User: A binder has to displace water from its target, covering nonpolar groups without stranding polar ones. How can a nanobody do that on this ABM domain-containing protein from Bacillales, whose surface mixes the two?

The target sequence is: MIIIHAYLVVDPKHREEFLTLSKSIVEGSQAEEGNITYRLFEESDQPNSFVIVERWKDQAAVDFHNQTAHFLNFVGQVPALVLEPVNAEVYEVVDN

The starting nanobody is: EVQLVESGGGLVQAGGSLRLSCVASGIPSGSFSLAWYRQPPGNERDWVATIIGVHPFYADSVKGRFTVSRDNAKNTLYLQMNSLEPEDTATYYCWDSRYNIWGQGTLVTVSS

Here is the predicted structure of the unmutated complex.
Amino acid sequence: MIIIHAYLVVDPKHREEFLTLSKSIVEGSQAEEGNITYRLFEESDQPNSFVIVERWKDQAAVDFHNQTAHFLNFVGQVPALVLEPVNAEVYEVVDN
Amino acid sequence: EVQLVESGGGLVQAGGSLRLSCVASGIPSGSFSLAWYRQPPGNERDWVATIIGVHPFYADSVKGRFTVSRDNAKNTLYLQMNSLEPEDTATYYCWDSRYNIWGQGTLVTVSS
Repeated sequence: MIIIHAYLVVDPKHREEFLTLSKSIVEGSQAEEGNITYRLFEESDQPNSFVIVERWKDQAAVDFHNQTAHFLNFVGQVPALVLEPVNAEVYEVVDN
Repeated sequence: EVQLVESGGGLVQAGGSLRLSCVASGIPSGSFSLAWYRQPPGNERDWVATIIGVHPFYADSVKGRFTVSRDNAKNTLYLQMNSLEPEDTATYYCWDSRYNIWGQGTLVTVSS
């Protein structure tokens, strides 16, 4: 199982555009066969500080996801909406 | 050790062209996201362009003037900058998403 935490610091001027864009990647990712979970969270005391928490069956599922239209659309548009580059932390987890 | 080194910056007149290079070392060639950012004097870093595999993406302010590309055999990211304007004056940085690392930057000055 692969876990990904993607941290985003969204420019307040682009909050609504970001939330609209994020719905597309969330829905598209949740429909992928290899996706276990895909959820967007906002930090309660830091407005516009977000994390996407992703769980994928394996690396092949992640590789497939990275070639999808909803992923490419998100990565192509999101850099204009954030104050810093998206910081992705990737973990490989053994199921128990 | 993972490093990014930018080059190709300099002084150019408005309407001119420059080609920036970013050489990555200690990184396997592949499908990783590489990007160009720029920091105008006294301002924050702004996104310029990203390439994922063969798919380029651009900020609206540079579309049609700048072209991002990569040479996987040389592990090098390029930024071809045409029709340069004074507002393109900035330090240009490359960034690698896998390692979350930055190059040292290369200064581009566009004179009117």

Model: It needs side chains that match the surface in both shape and polarity. Every structure and outcome here comes from computation, not from measured binding. Each candidate is made from the best design so far and compared with it, beginning with the starting nanobody, which has no reliably predicted position on the target. Numbering is sequential along each chain, not by an antibody scheme.

User: What does F57N do in CDR2, the nanobody's second binding loop?

Model: It is predicted to be damaging, and is not kept. A large aromatic ring gives way to a small polar amide. Neither version has a dependable placement on the target, so no particular contact explains the drop.

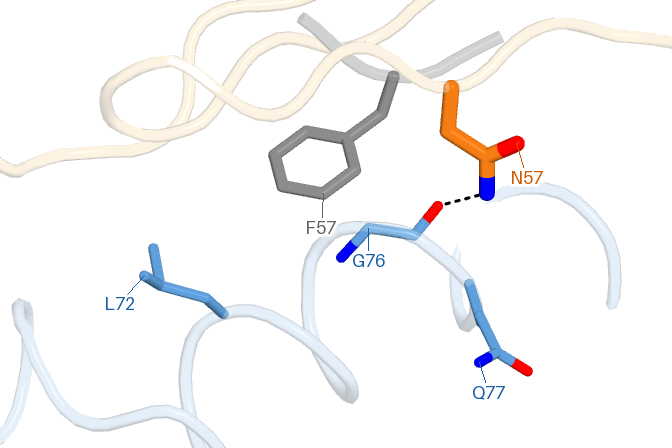
F57N is shown with the old side chain in gray, the new one in orange, and target residues Leu72, Gly76 and Gln77 in blue. These views use one predicted model apiece and draw its polar contacts as dashes; the text follows the consensus of the predictions, so the two can differ.

User: What about I52L+F57I, both in CDR2?

Model: This candidate ranks lower than the start. Binder position 52 keeps its size but branches differently, while position 57 stays hydrophobic and loses its ring. The binding geometry remains uncertain, and either change could be responsible.

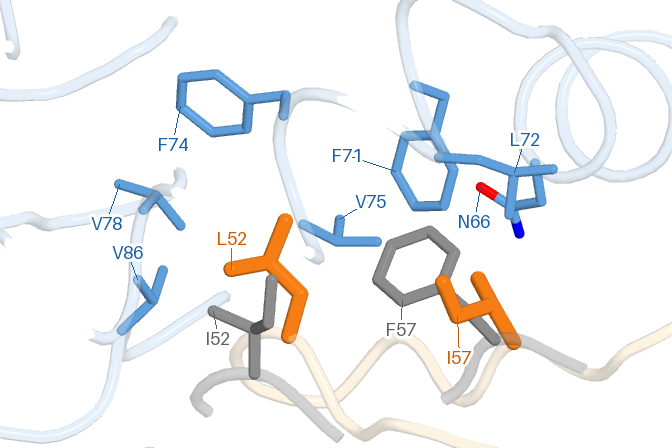
I52L+F57I appears near target Asn66, Phe71, Leu72 and Val75, with the old binder laid onto the new pose.

User: And T50A, in the same loop?

Model: It is computed to be unfavorable. Alanine lacks the hydroxyl and branching of the binder's Thr50. Those might help support the loop, but there are no trustworthy contacts to explain the result.

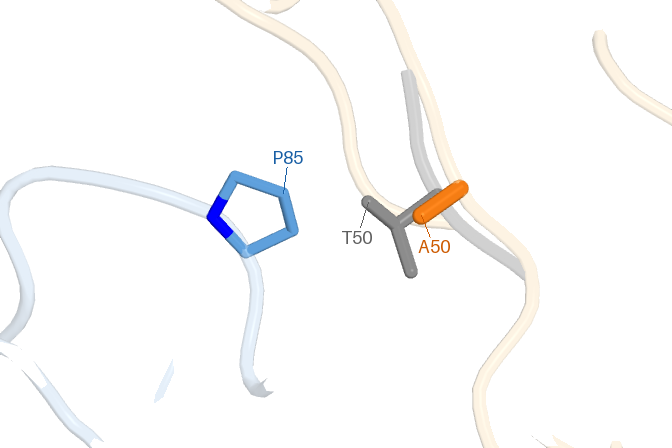
T50A appears near target Pro85, with the old binder superimposed on the new pose.

User: How does I52V+F57G fare?

Model: The pair ranks lower. Both substitutions take nonpolar surface from CDR2, and glycine also loosens the backbone. Either effect could matter, though the nanobody's placement is too uncertain to tell.

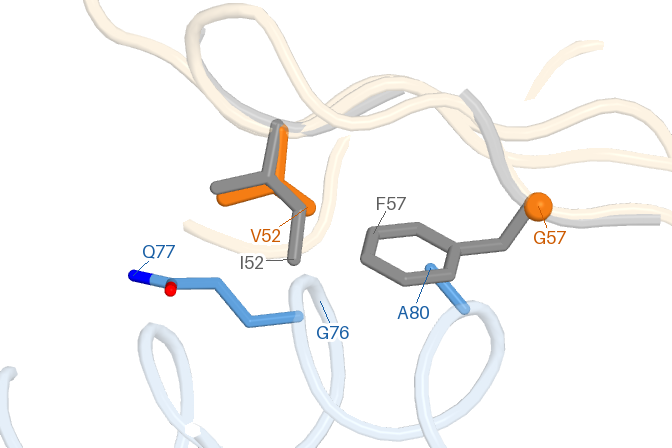
I52V+F57G is drawn with target Gly76, Gln77 and Ala80, the old binder overlaid on the new pose.

User: What happens with F57Q+N100M?

Model: Together they are predicted to be damaging. CDR2 trades a ring for an amide, while CDR3 trades an amide for a flexible, nonpolar chain. No dependable arrangement emerges to show why the exchange costs something.

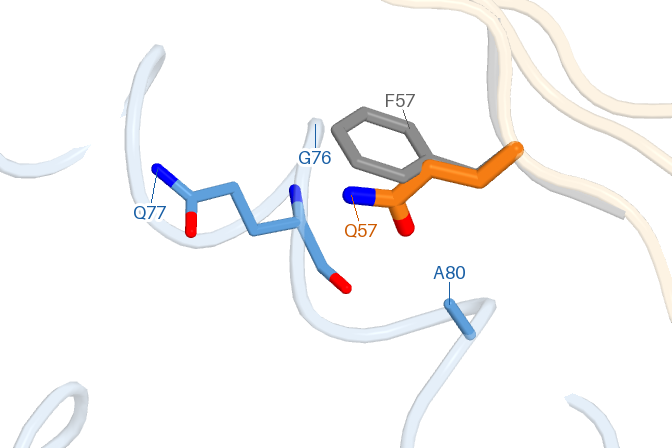
F57Q is shown near target Gly76, Gln77 and Ala80, with the old binder laid onto the new pose.

User: And I52L+N100D?

Model: That combination is computed to be unfavorable. It reshapes a hydrophobic side chain in CDR2 and adds a negative charge to CDR3 with little change in size. Whether either residue meets the target is unresolved.

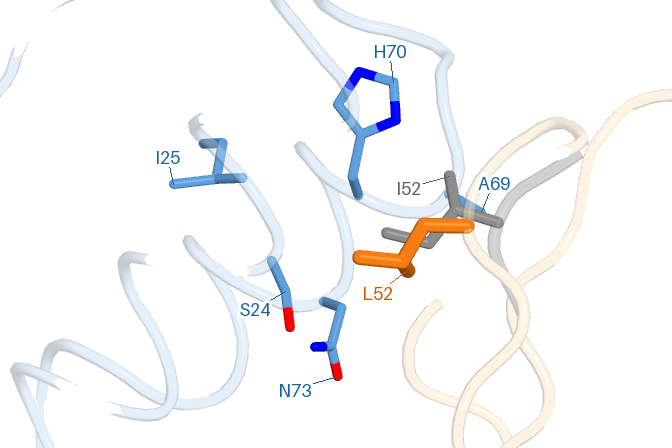
I52L appears with target Ser24, Ile25, His70 and Asn73, the old binder superimposed on the new pose.

User: What does W95E+N100Y do within CDR3?

Model: It ranks lower than the start. A carboxylate replaces the binder's bulky Trp95, and an aromatic ring arrives at position 100. Burying a charge can be costly, but without a reliable complex that explanation is only a guess.

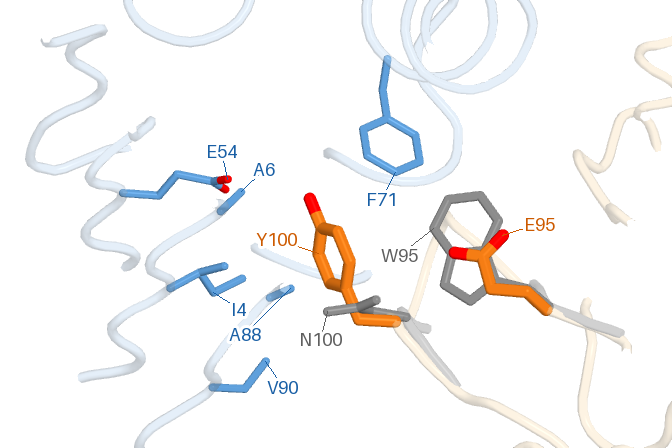
W95E+N100Y is drawn near target Ile4, Glu54, Phe71 and Ala88, with the old binder overlaid on the new pose.

User: How about F57L+W95F?

Model: The prediction is unfavorable. Both binder positions remain hydrophobic but become smaller, which may mean that greasiness alone is insufficient at one or both. No reliable contacts are available to check that reading.

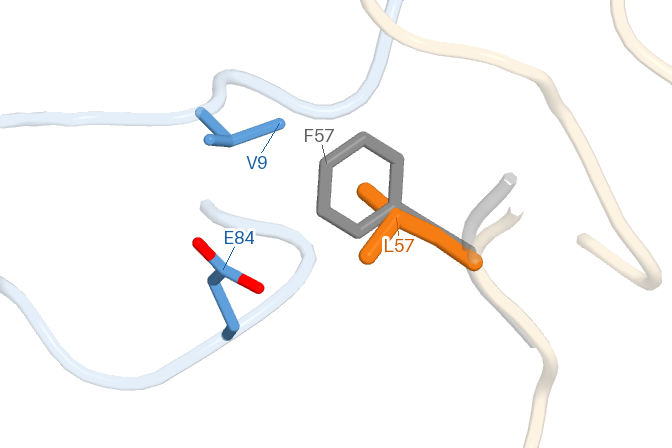
F57L appears beside target Val9 and Glu84, with the old binder laid onto the new pose.

User: What comes of I52Y+F57T?

Model: This pair is predicted to be damaging. CDR2 gains an aromatic ring at position 52 and loses one at 57. The placement stays doubtful, and tyrosine cannot be judged separately from the threonine that accompanies it.

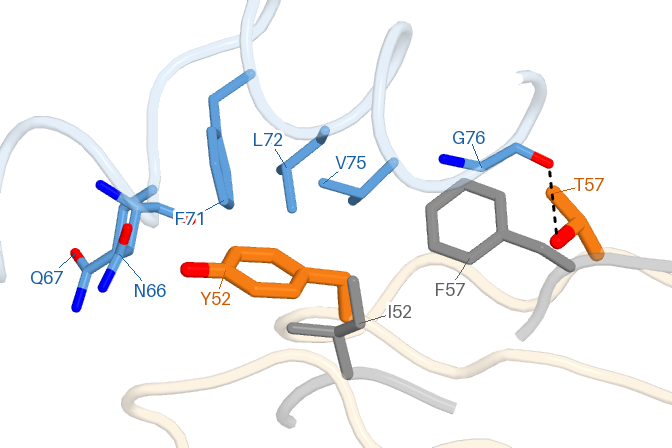
I52Y+F57T is shown with target Asn66, Phe71, Leu72 and Val75.

User: And F57G+W95F?

Model: The candidate ranks lower. It removes a CDR2 side chain entirely and shrinks a CDR3 ring system, leaving less aromatic surface. The model again gives no firm account of where the nanobody sits.

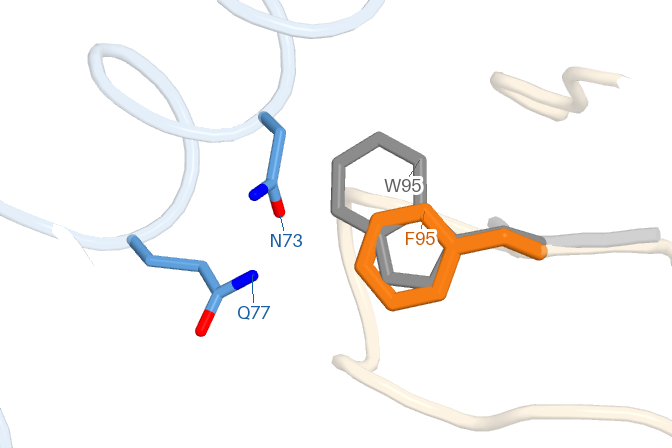
W95F is drawn near target Asn73 and Gln77, with the old binder superimposed on the new pose.

User: What is the effect of I52L+Y99H?

Model: It is predicted to be tolerated, ranking about level with the start, which remains the best design so far. Leucine preserves hydrophobic bulk in CDR2, and histidine keeps a flat ring in CDR3. Such mild changes may simply matter little while the nanobody has no settled placement.

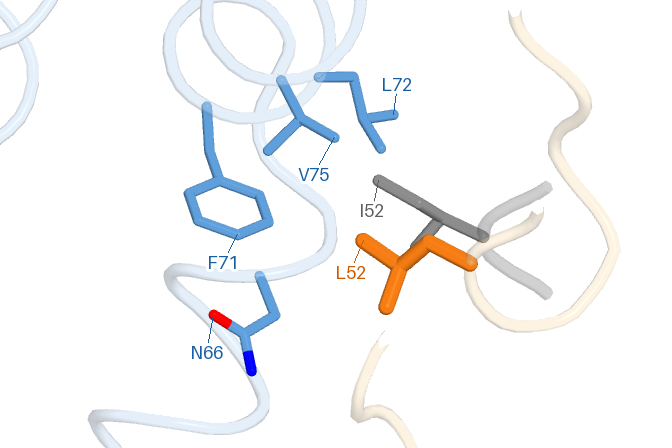
I52L appears with target Asn66, Phe71, Leu72 and Val75.

User: How does F57E+N100E compare?

Model: It is computed to be unfavorable, so the starting sequence stays. CDR2 and CDR3 each gain a negative charge, which is expensive to remove from water without a partner. The geometry is too uncertain to establish that as the cause.

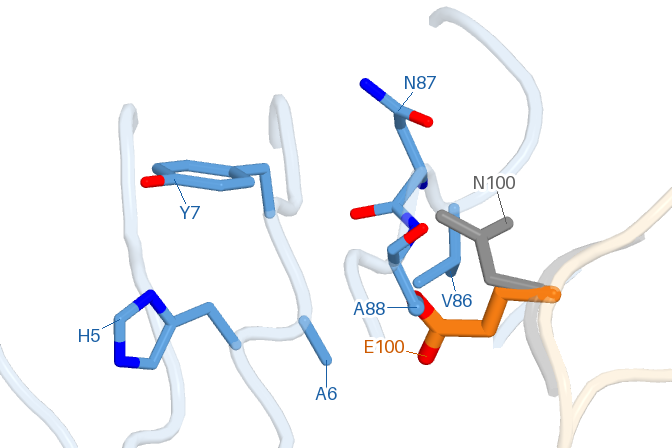
N100E is shown near target Tyr7, Val86, Asn87 and Ala88, with the old binder overlaid on the new pose.

User: What about L34M+I52F?

Model: The modelled interface improves greatly, and this becomes the best design so far. Where the earlier binder has no clear placement, its new Phe52 in CDR2 now lies against Asn66, Phe71 and Val75 on the target's helical surface. A broad, nonpolar ring plausibly suits the aromatic and aliphatic side chains there.

The binder's Met34, in CDR1, makes no consistent target contact. Phenylalanine is therefore the more visible explanation, but methionine could help by shaping the loops from within, and neither is tested alone. Both are carried forward.

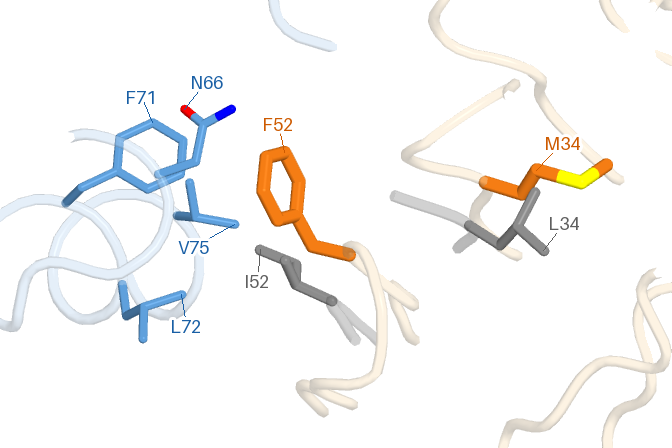
L34M+I52F is drawn with target Asn66, Phe71, Leu72 and Val75.

User: What does F32L do in CDR1?

Model: It is predicted to be advantageous and joins the best design so far. The binder's Phe32 has no persistent contact with the target, whereas Leu32 just grazes target Asn66. So light a contact hardly explains the gain. One possibility is that the smaller side chain lets CDR1 settle more comfortably at the edge of the interface.

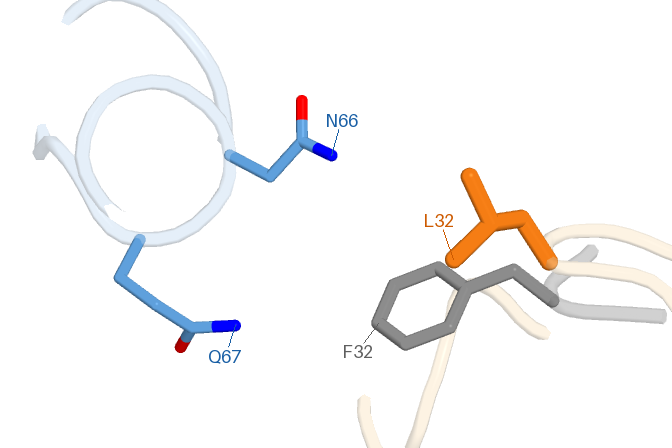
F32L appears beside target Asn66 and Gln67.

User: And W95I in CDR3?

Model: The modelled interface deteriorates sharply, so the binder keeps Trp95. Both tryptophan and isoleucine rest against Pro85 in a target loop, so the loss is not explained by a change of partner. Proline rings often stack well on aromatic faces, and a compact, branched isoleucine probably cannot reproduce the broad cover of tryptophan.

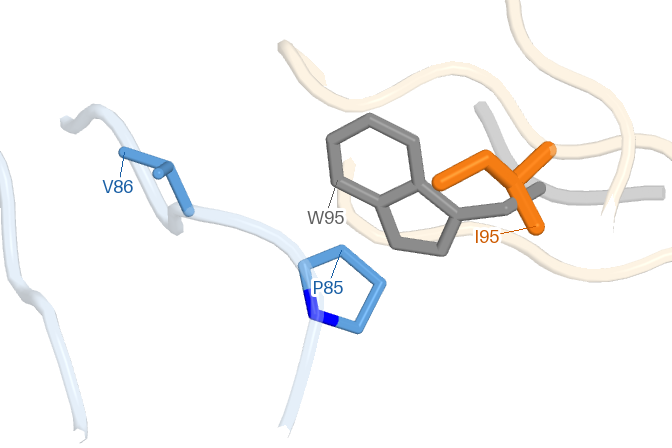
W95I is shown with target Pro85 and Val86.

User: How does F57P fare?

Model: It ranks far lower and is discarded. In the best design so far, the binder's Phe57 spreads over target Leu72, Val75 and Gly76, but with proline the nanobody can no longer be placed reliably. Glycine's lack of a side chain leaves a shallow spot on a helix that a flat ring can cover. Proline likely loses that fit, and it may also distort the CDR2 backbone.

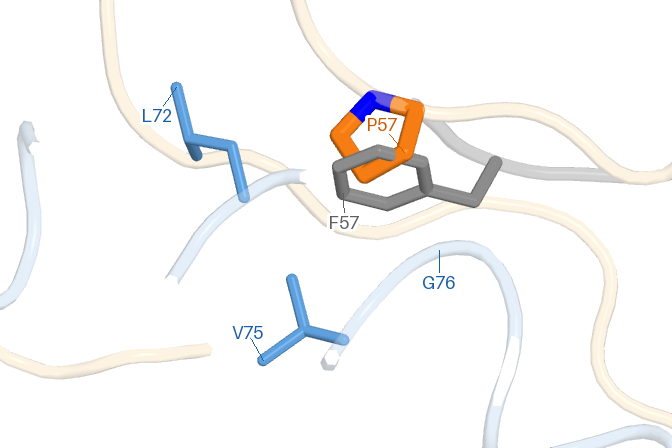
F57P is drawn with target Leu72, Val75 and Gly76.

User: What happens with S33L+N100K?

Model: This candidate ranks higher, and both substitutions are carried forward. In CDR1, the binder's Ser33 has no regular target partner, while Leu33 brushes target Val75. In CDR3, Lys100 keeps the contact that Asn100 makes with target Asn87 and adds a hydrogen bond to the backbone of target Ala88. The binder's Phe52 also gains contact with target Leu72.

A little more nonpolar cover on the helix and a polar partner for the strand both make chemical sense. Because they arrive together, the gain cannot be assigned to either substitution.

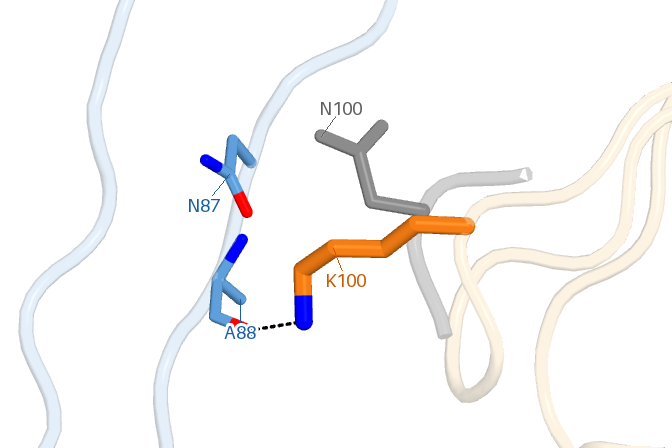
N100K appears beside target Asn87 and Ala88.

User: What about F57L on its own?

Model: It is predicted to be severely damaging, so the binder's Phe57 stays. That ring covers target Leu72, Val75 and Gly76, whereas the leucine version has no dependable position on the target. Leucine is hydrophobic and lacks proline's backbone restriction, which suggests that the ring's size and flatness matter here. The earlier candidates that replace this residue fit that reading, although they offer no reliable contacts.

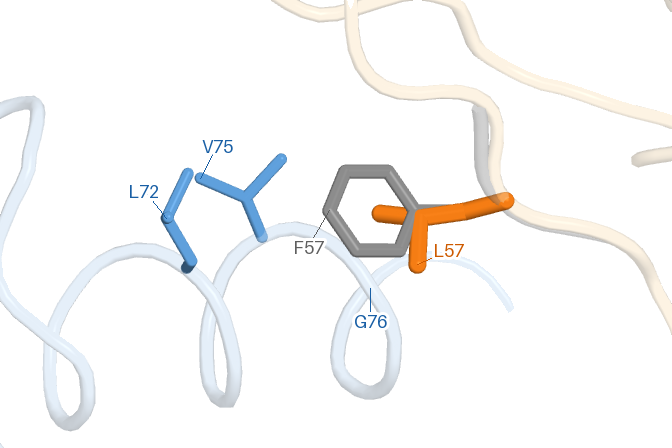
F57L is shown near target Leu72, Val75 and Gly76, with the variant laid onto the earlier design's pose.

User: And L33W+F52L?

Model: The pair is computed to be strongly unfavorable, and neither is kept. The binder's Trp33 makes fuller contact with target Val75 than Leu33 does. Its Leu52, however, retains only target Phe71 and Val75, losing the reach of Phe52 to Asn66 and Leu72. Added bulk in CDR1 apparently fails to replace the CDR2 ring, though the tryptophan could also be harmful in itself.

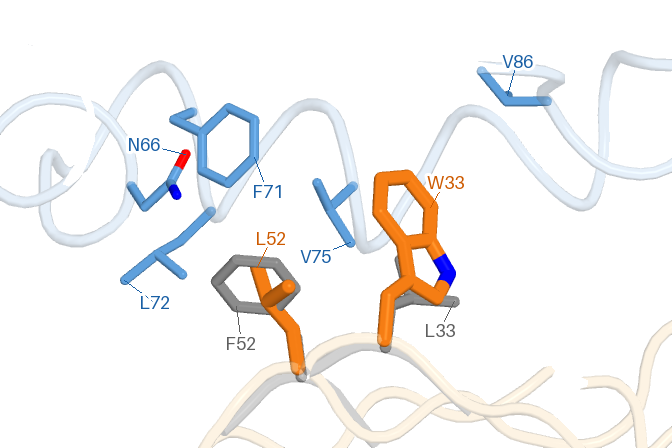
L33W+F52L is drawn with target Asn66, Phe71, Leu72, Val75 and Val86.

User: Which design ranks highest overall?

Model: The one carrying F32L+S33L+L34M+I52F+N100K. It ranks far higher than the start, and its interface is predicted with confidence.

Its sequence is: EVQLVESGGGLVQAGGSLRLSCVASGIPSGSLLMAWYRQPPGNERDWVATIFGVHPFYADSVKGRFTVSRDNAKNTLYLQMNSLEPEDTATYYCWDSRYKIWGQGTLVTVSS

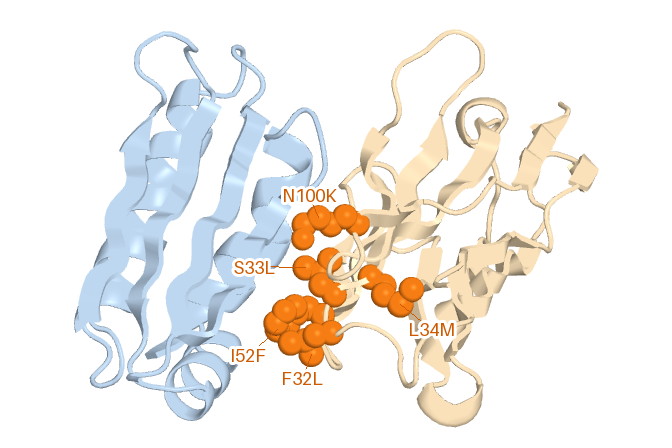
The whole final complex shows the target in pale blue and the binder in pale orange, with side chains that differ from the start as orange spheres.

User: What does this target want from a binder?

Model: The predictions favor aromatic cover over the target's helical surface. Binder Phe52 meets target Asn66, Phe71, Leu72 and Val75, binder Phe57 covers target Leu72, Val75 and Gly76, and binder His55 adds contact with target Leu72. Rings also meet the target's prolines: binder Trp95 and framework residues Tyr37 and Trp102 gather around target Pro85, while framework Trp47 lies against target Pro79 and Ala80. Of these binder residues, Tyr37, Trp47, His55 and Trp102 are never varied, so their roles rest on modelled contacts alone.

Around that core, the predictions favor leucine at binder position 32, Met34 together with Phe52, and Leu33 together with Lys100, which hydrogen-bonds to the target's strand at Ala88. They argue most clearly against replacing the binder's Phe57 or Trp95 with an aliphatic side chain. Giving up the ring at binder position 52 or placing an acid at 100 also looks unfavorable, though those changes appear only in pairs. Overall, the predictions favor broad, flat rings over hydrophobicity alone, with a hydrogen-bonding partner beside the strand.